The target is a MarR family winged helix-turn-helix transcriptional regulator from Streptococcus.

Target sequence: MTETAISILIKRASLAFDKQANEQLVRIGLTNSQYKILKFLYRQPSLSVTQRMIEQHFDMSNPTVTGILQNLEKNDFIYRQTNPKDARSKVIGLSQKTLDMTDELLALGAAIDQELTKNLSSSDKENLKHLLQQLLGDSPC

Starting binder sequence: MSEQEKELTAEYEKNSKKVKKLEAQLAKSSSKKEKKSLKKQIQDAIQEMRKINLGLYFLKNDPD

Predicted structure:
């Protein structure tokens, strides 16, 4: 039996996660890049996010972020309005369509997790979680 | 607790208090038009709380 290194198994699991996440996101009309930006918007106070903050947080170029935001706006996932603190800039908000999907987006993570771990018992899932936390240095959740 | 997390938690609590105040007003209202407006304001505040909860979940599980 050929032994596969733990590090390679972790990489393969990460790739399996990406594939599952993409499949779920396609069903709701989102790309992974769009989903990353929506997650960032959820983490911020309402109407506090500018395009520059997104560029800086993700280390992305202005044209790249502009393209993603234009697509999100076109498909009614976000809206833009004048920044009340600086009239020369706009703030980005989550559309009503996105807010109506909030419970679905929360459930998305659980659905991916369930699929990836479907062949594991409950005790094996808890052991795996514990071991991964130890491997990562048990950094804050 | 991060500054973002503290700010979101404070906004959650503000909305929770707003819901309780609006529910008390709804219970005392006898106007159909006023009840409809109060129900919508309650729904909007609850939706904001759900948005905040997902944001807190993302902060915990995707800190970058």

Every structure and change in binding described here is computed, not measured.

Q: Is the K28A/L59I mutant predicted to be an improvement or a regression from the start?

A: An improvement, so both mutations stay. Binder position 28, in helix 1, makes no lasting contact either way. In helix 2, Ile59 rests against target Arg43 as leucine did. Binder Gln4 gains a hydrogen bond to that arginine's backbone and binder Asp62 settles against target Lys39, perhaps reflecting a better fit.

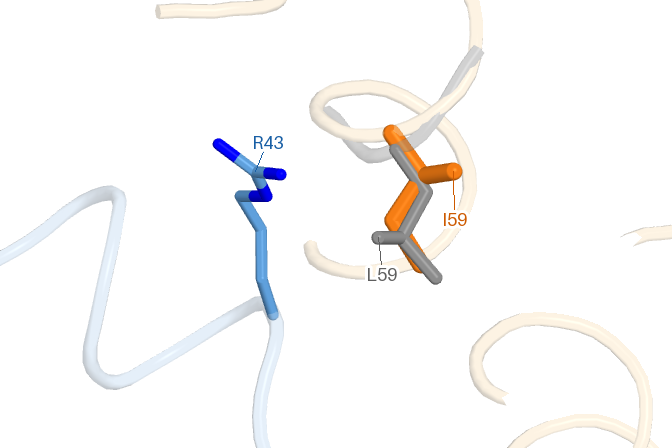
L59I beside target Arg43, with the old side chain gray, the new one orange and target residues blue. In every panel, a dashed line is a polar contact in that particular model; the text counts only contacts that most of the models share.

Q: True or false: F58D with P63E would boost predicted affinity.

A: False; it falls sharply, and no reliable bound arrangement emerges. Binder Phe58, in helix 2, lay against target Tyr35, Lys39, Tyr42 and Arg43, while Pro63, in the tail loop, grazed Arg43. Acids might seem suited to these basic residues, but their long side chains probably need a broad nonpolar partner.

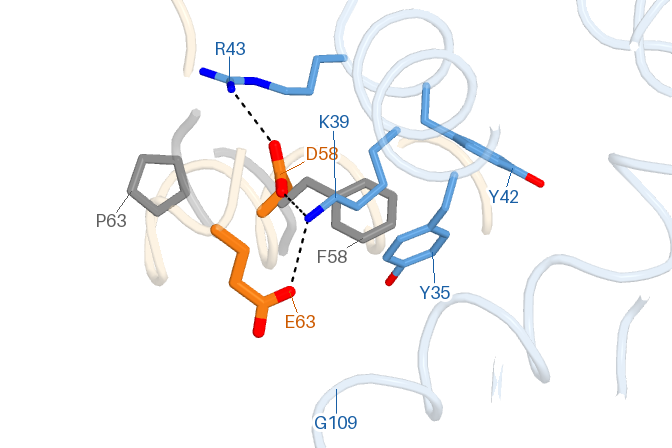
F58D and P63E with target Tyr35, Lys39, Tyr42 and Arg43.

Q: Should E48L with K51Y, both in helix 2, count as a predicted gain of binding?

A: No, it loses heavily and has no dependable pose. Binder Glu48 hydrogen-bonded to target Ser46. Binder Lys51 lay along target Tyr42, Leu94 and Leu99 and bonded to the backbone of Tyr42 and Gln44, a job a rigid ring may be unable to do.

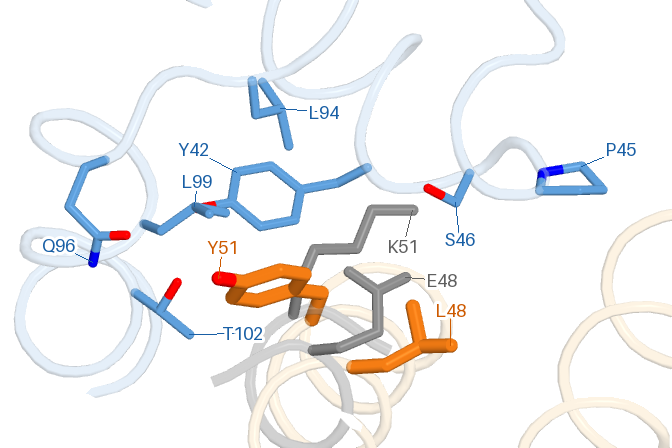
K51Y and E48L with target Tyr42, Ser46, Leu94 and Leu99.

Q: Does F58Q with D64Y improve or worsen modelled binding?

A: It worsens it greatly, again leaving the pose uncertain. The binder gives up the Phe58 ring along with its terminal Asp64, which formed a salt bridge with target Arg43 and a hydrogen bond with target His57. Either loss could matter.

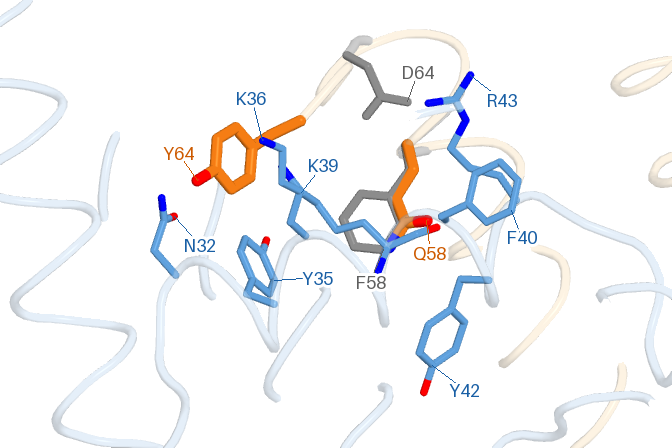
D64Y and F58Q, laid onto the earlier design's pose, near target Tyr35, Lys39, Tyr42 and Arg43.

Q: True or false: L54Y with K60N, both in helix 2, would raise computed affinity.

A: False; it drops steeply. Binder Tyr54 keeps leucine's contacts with target Tyr42, Thr102, Leu105 and Leu106 and adds backbone hydrogen bonds to both leucines. Position 60 stays clear of the target. The contacts that binder Gln4 and Asp62 gained earlier vanish, though, so the larger ring may shift the binder.

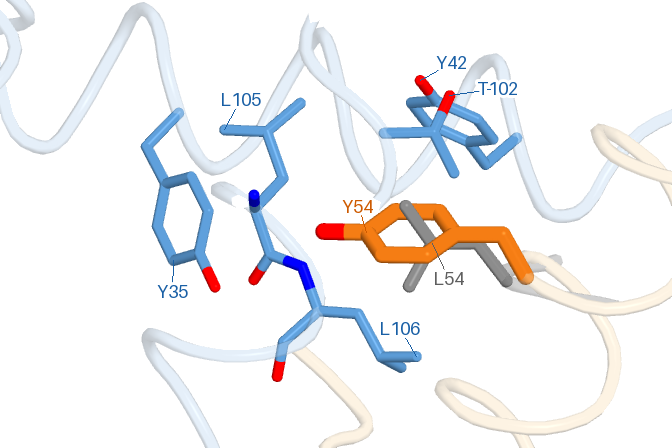
L54Y among target Tyr42, Thr102, Leu105 and Leu106.

Q: Is Q4V with E7M, in helix 1, expected to gain binding?

A: No, it is about neutral and is not adopted. Binder Val4 cannot make glutamine's hydrogen bond to target Arg43, and Met7 only brushes target Pro45, where glutamate sat firmly. These contacts appear dispensable.

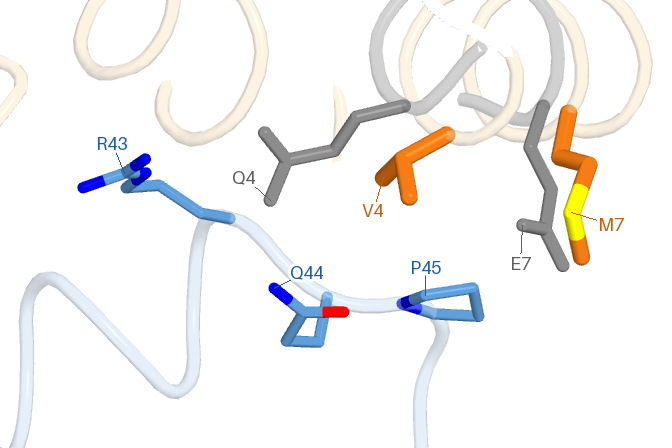
Q4V and E7M near target Arg43, Gln44 and Pro45.

Q: Is L8Y with F58I a predicted step forward or back?

A: A step back. In binder helix 1, Tyr8 keeps leucine's contact with target Arg43 and adds hydrogen bonds to the backbone of Tyr42 and Gln44. Binder Ile58, however, loses target Tyr35 and Tyr42, possibly because it lacks a ring's reach.

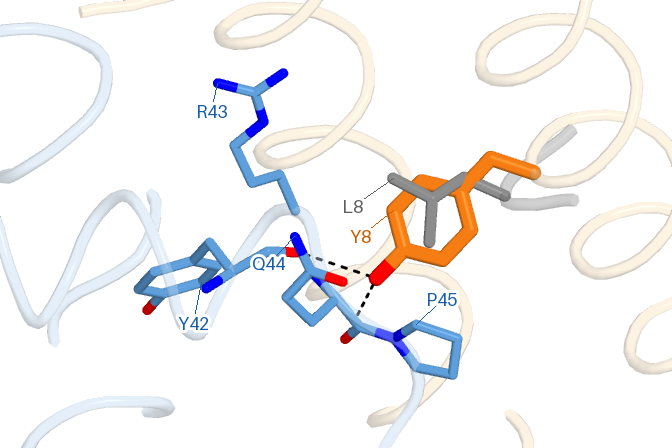
L8Y beside target Tyr42, Arg43, Gln44 and Pro45.

Q: True or false: K51R with L54M would strengthen predicted binding.

A: False; it weakens. Binder Arg51 and Met54 keep all their predecessors' partners, and binder Glu11 gains a bond to the backbone of target Ser46. The contacts do not explain the decline.

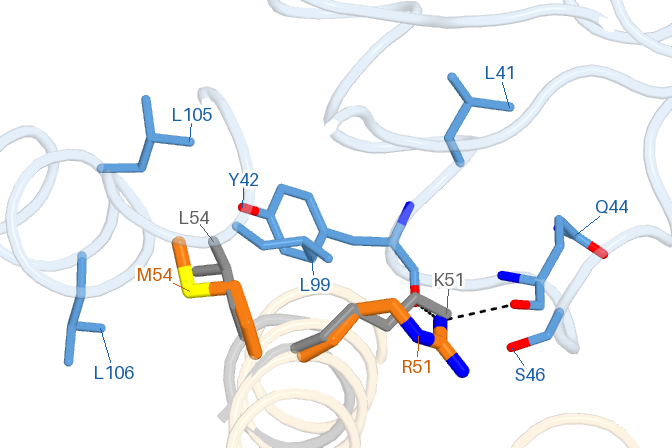
K51R and L54M with target Tyr42, Gln44, Leu99, Leu105 and Leu106.

Q: Does E48L with F58W qualify as a computed gain of binding?

A: Yes, and it becomes the best design so far. Binder Trp58 covers target Lys39, Tyr42 and Arg43, though not Tyr35; its broad ring plausibly suits them. Binder Leu48 gives up the hydrogen bond to target Ser46, but Glu11, in helix 1, now bonds to that serine's side chain and backbone. Since E48L is tolerated here, K51Y is the likelier cause of their joint failure.

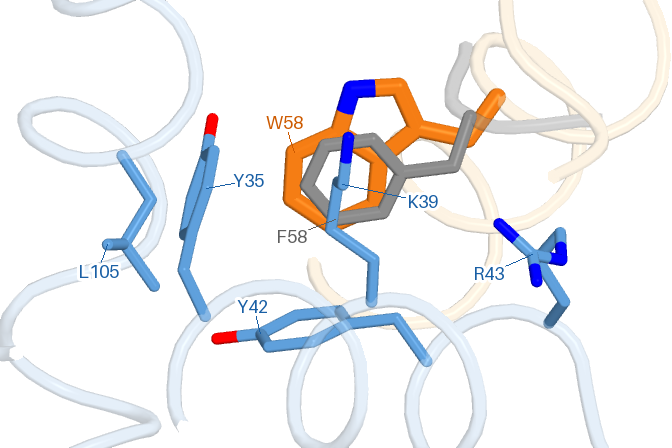
F58W with target Tyr35, Lys39, Tyr42, Arg43 and Leu105.

Q: Is L54W with P63L modelled as an improvement or a regression?

A: A large regression. Binder Trp54 retains target Thr102 and Leu106 but loses Tyr42, suggesting a poor fit for so much bulk. Binder Leu63 also loses the hydrogen bond that proline's backbone had been making to target Arg43.

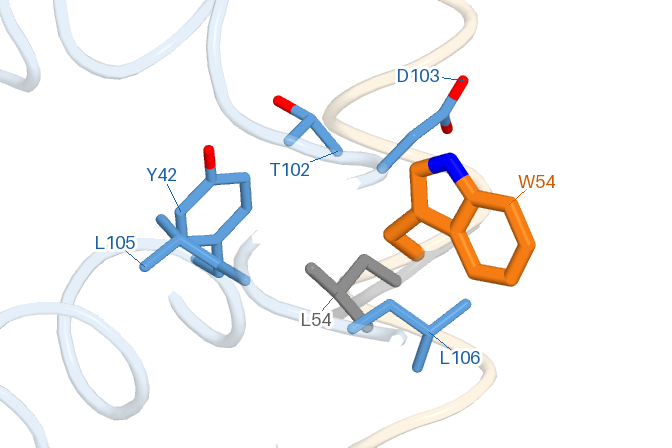
L54W near target Tyr42, Thr102, Leu105 and Leu106.

Q: True or false: L8I with D62N would lift expected affinity.

A: False; it goes down. Binder Ile8 adds target Gln44 to leucine's contacts with Arg43 and Pro45. In the binder's tail, neutral Asn62 loses the salt bridge to target Lys39, and the backbone at both 62 and 63 lets go of Arg43. The loosened tail seems the likelier cause.

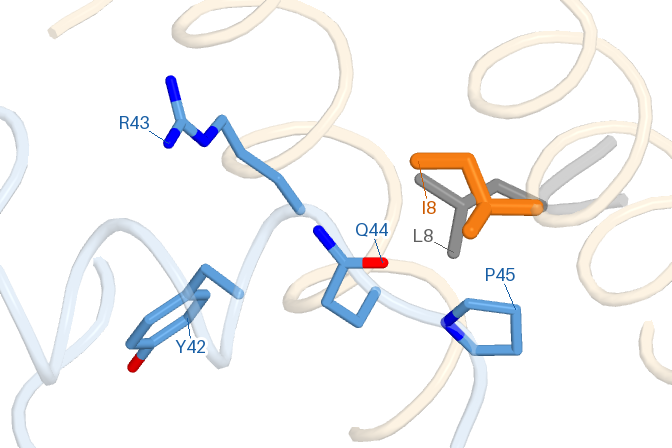
L8I beside target Arg43, Gln44 and Pro45.

Q: Should K21R with W58Y be considered a predicted gain?

A: No, it loses binding. Binder position 21, in helix 1, stays off the interface. Binder Tyr58 meets the same target residues as tryptophan, but binder Leu8, Glu11 and Asp62 each lose an interaction, hinting that the smaller ring seats the binder differently.

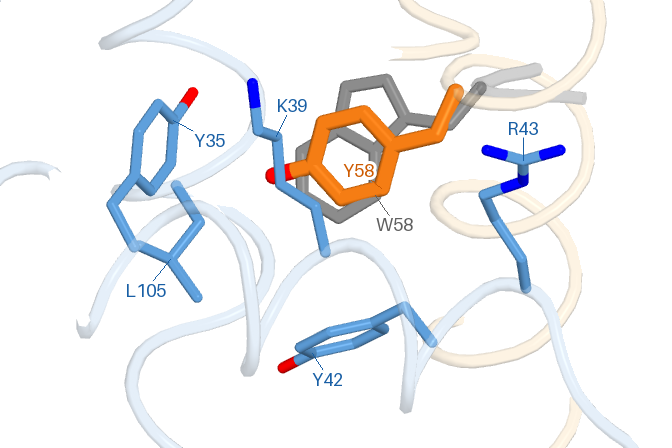
W58Y with target Lys39, Tyr42 and Arg43.

Q: Does D44H with Q47R, both in helix 2, improve or worsen computed binding?

A: It improves it, and both mutations carry forward. Binder Gln47 hydrogen-bonded to target Gln96 and Asp100 and touched Leu99; Arg47 lies against all three and forms a salt bridge with Asp100. Binder His44 brushes target Leu99, where aspartate had no lasting contact. Both changes may suit the negative charge of target Asp100.

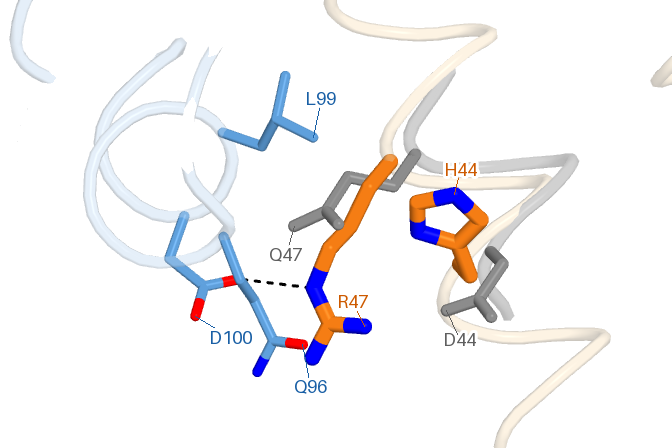
Q47R and D44H near target Gln96, Leu99 and Asp100.

Q: True or false: L8Y with D64N would increase modelled affinity.

A: False; it decreases greatly. Binder Tyr8 again bonds to the backbone of target Tyr42 and Gln44, while binder Lys51 loses its bond to Tyr42, so the two may compete. Binder position 64 only skims the target before and after.

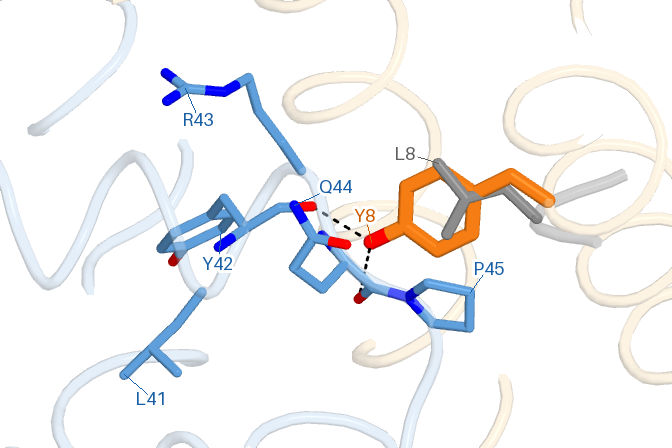
L8Y with target Tyr42, Arg43, Gln44 and Pro45.

Q: Is W58F with P63Q expected to be a gain-of-binding mutant?

A: No, it loses binding. Binder Phe58 falls short of target Leu105, which tryptophan reaches in the best design so far. Binder Gln63 loses the backbone bond to target Arg43, perhaps because proline's rigidity held the tail in place.

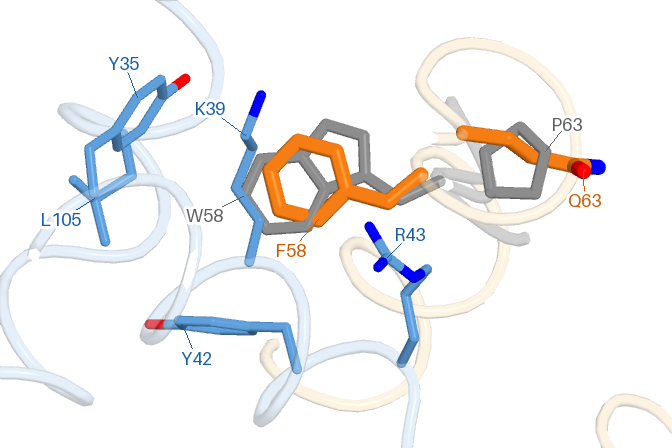
W58F with target Lys39, Tyr42, Arg43 and Leu105.

Q: Is E11K with P63D a predicted improvement or regression?

A: A large regression. Binder Lys11 touches target Pro45 but abandons glutamate's hydrogen bonds to Ser46; lysine's amine cannot accept such bonds. Binder Asp63 loses its hold on target Arg43, and a new salt bridge from binder Asp62 to that arginine does not compensate.

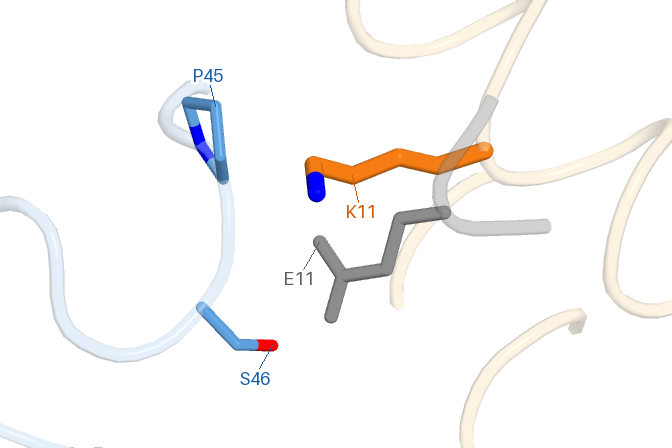
E11K beside target Pro45 and Ser46.

The best design overall carries K28A, D44H, Q47R, E48L, F58W and L59I. It has a confidently modelled interface and is predicted to bind far better than the start.

Final binder sequence: MSEQEKELTAEYEKNSKKVKKLEAQLAASSSKKEKKSLKKQIQHAIRLMRKINLGLYWIKNDPD

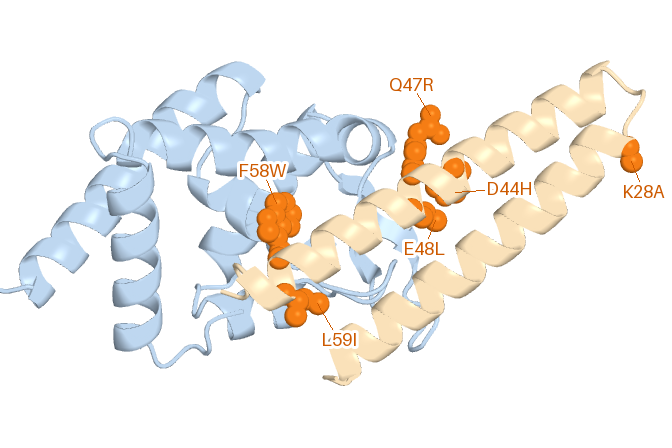
The final complex, target pale blue and binder pale orange, with side chains that differ from the start as orange spheres.

Because the mutations come in pairs, individual preferences are inferences. The predictions favor a binder that surrounds target Tyr42 and Arg43: tryptophan at 58 for broad coverage, leucine at 54 for the neighboring nonpolar patch, and lysine at 51 to reach the target's backbone. Binder Leu8, Tyr57 and Ile59 add nonpolar contact. Around this core, they favor arginine at 47 for target Asp100, glutamate at 11 for target Ser46, aspartate at 62 for target Lys39, and proline at 63 to present the tail's backbone to target Arg43.

They disfavor smaller side chains at binder position 58, especially polar ones, along with rings at 8, 51 or 54 and replacements for Pro63. Extra hydrogen bonds alone do not ensure better predicted binding, particularly when they come at the cost of existing ones.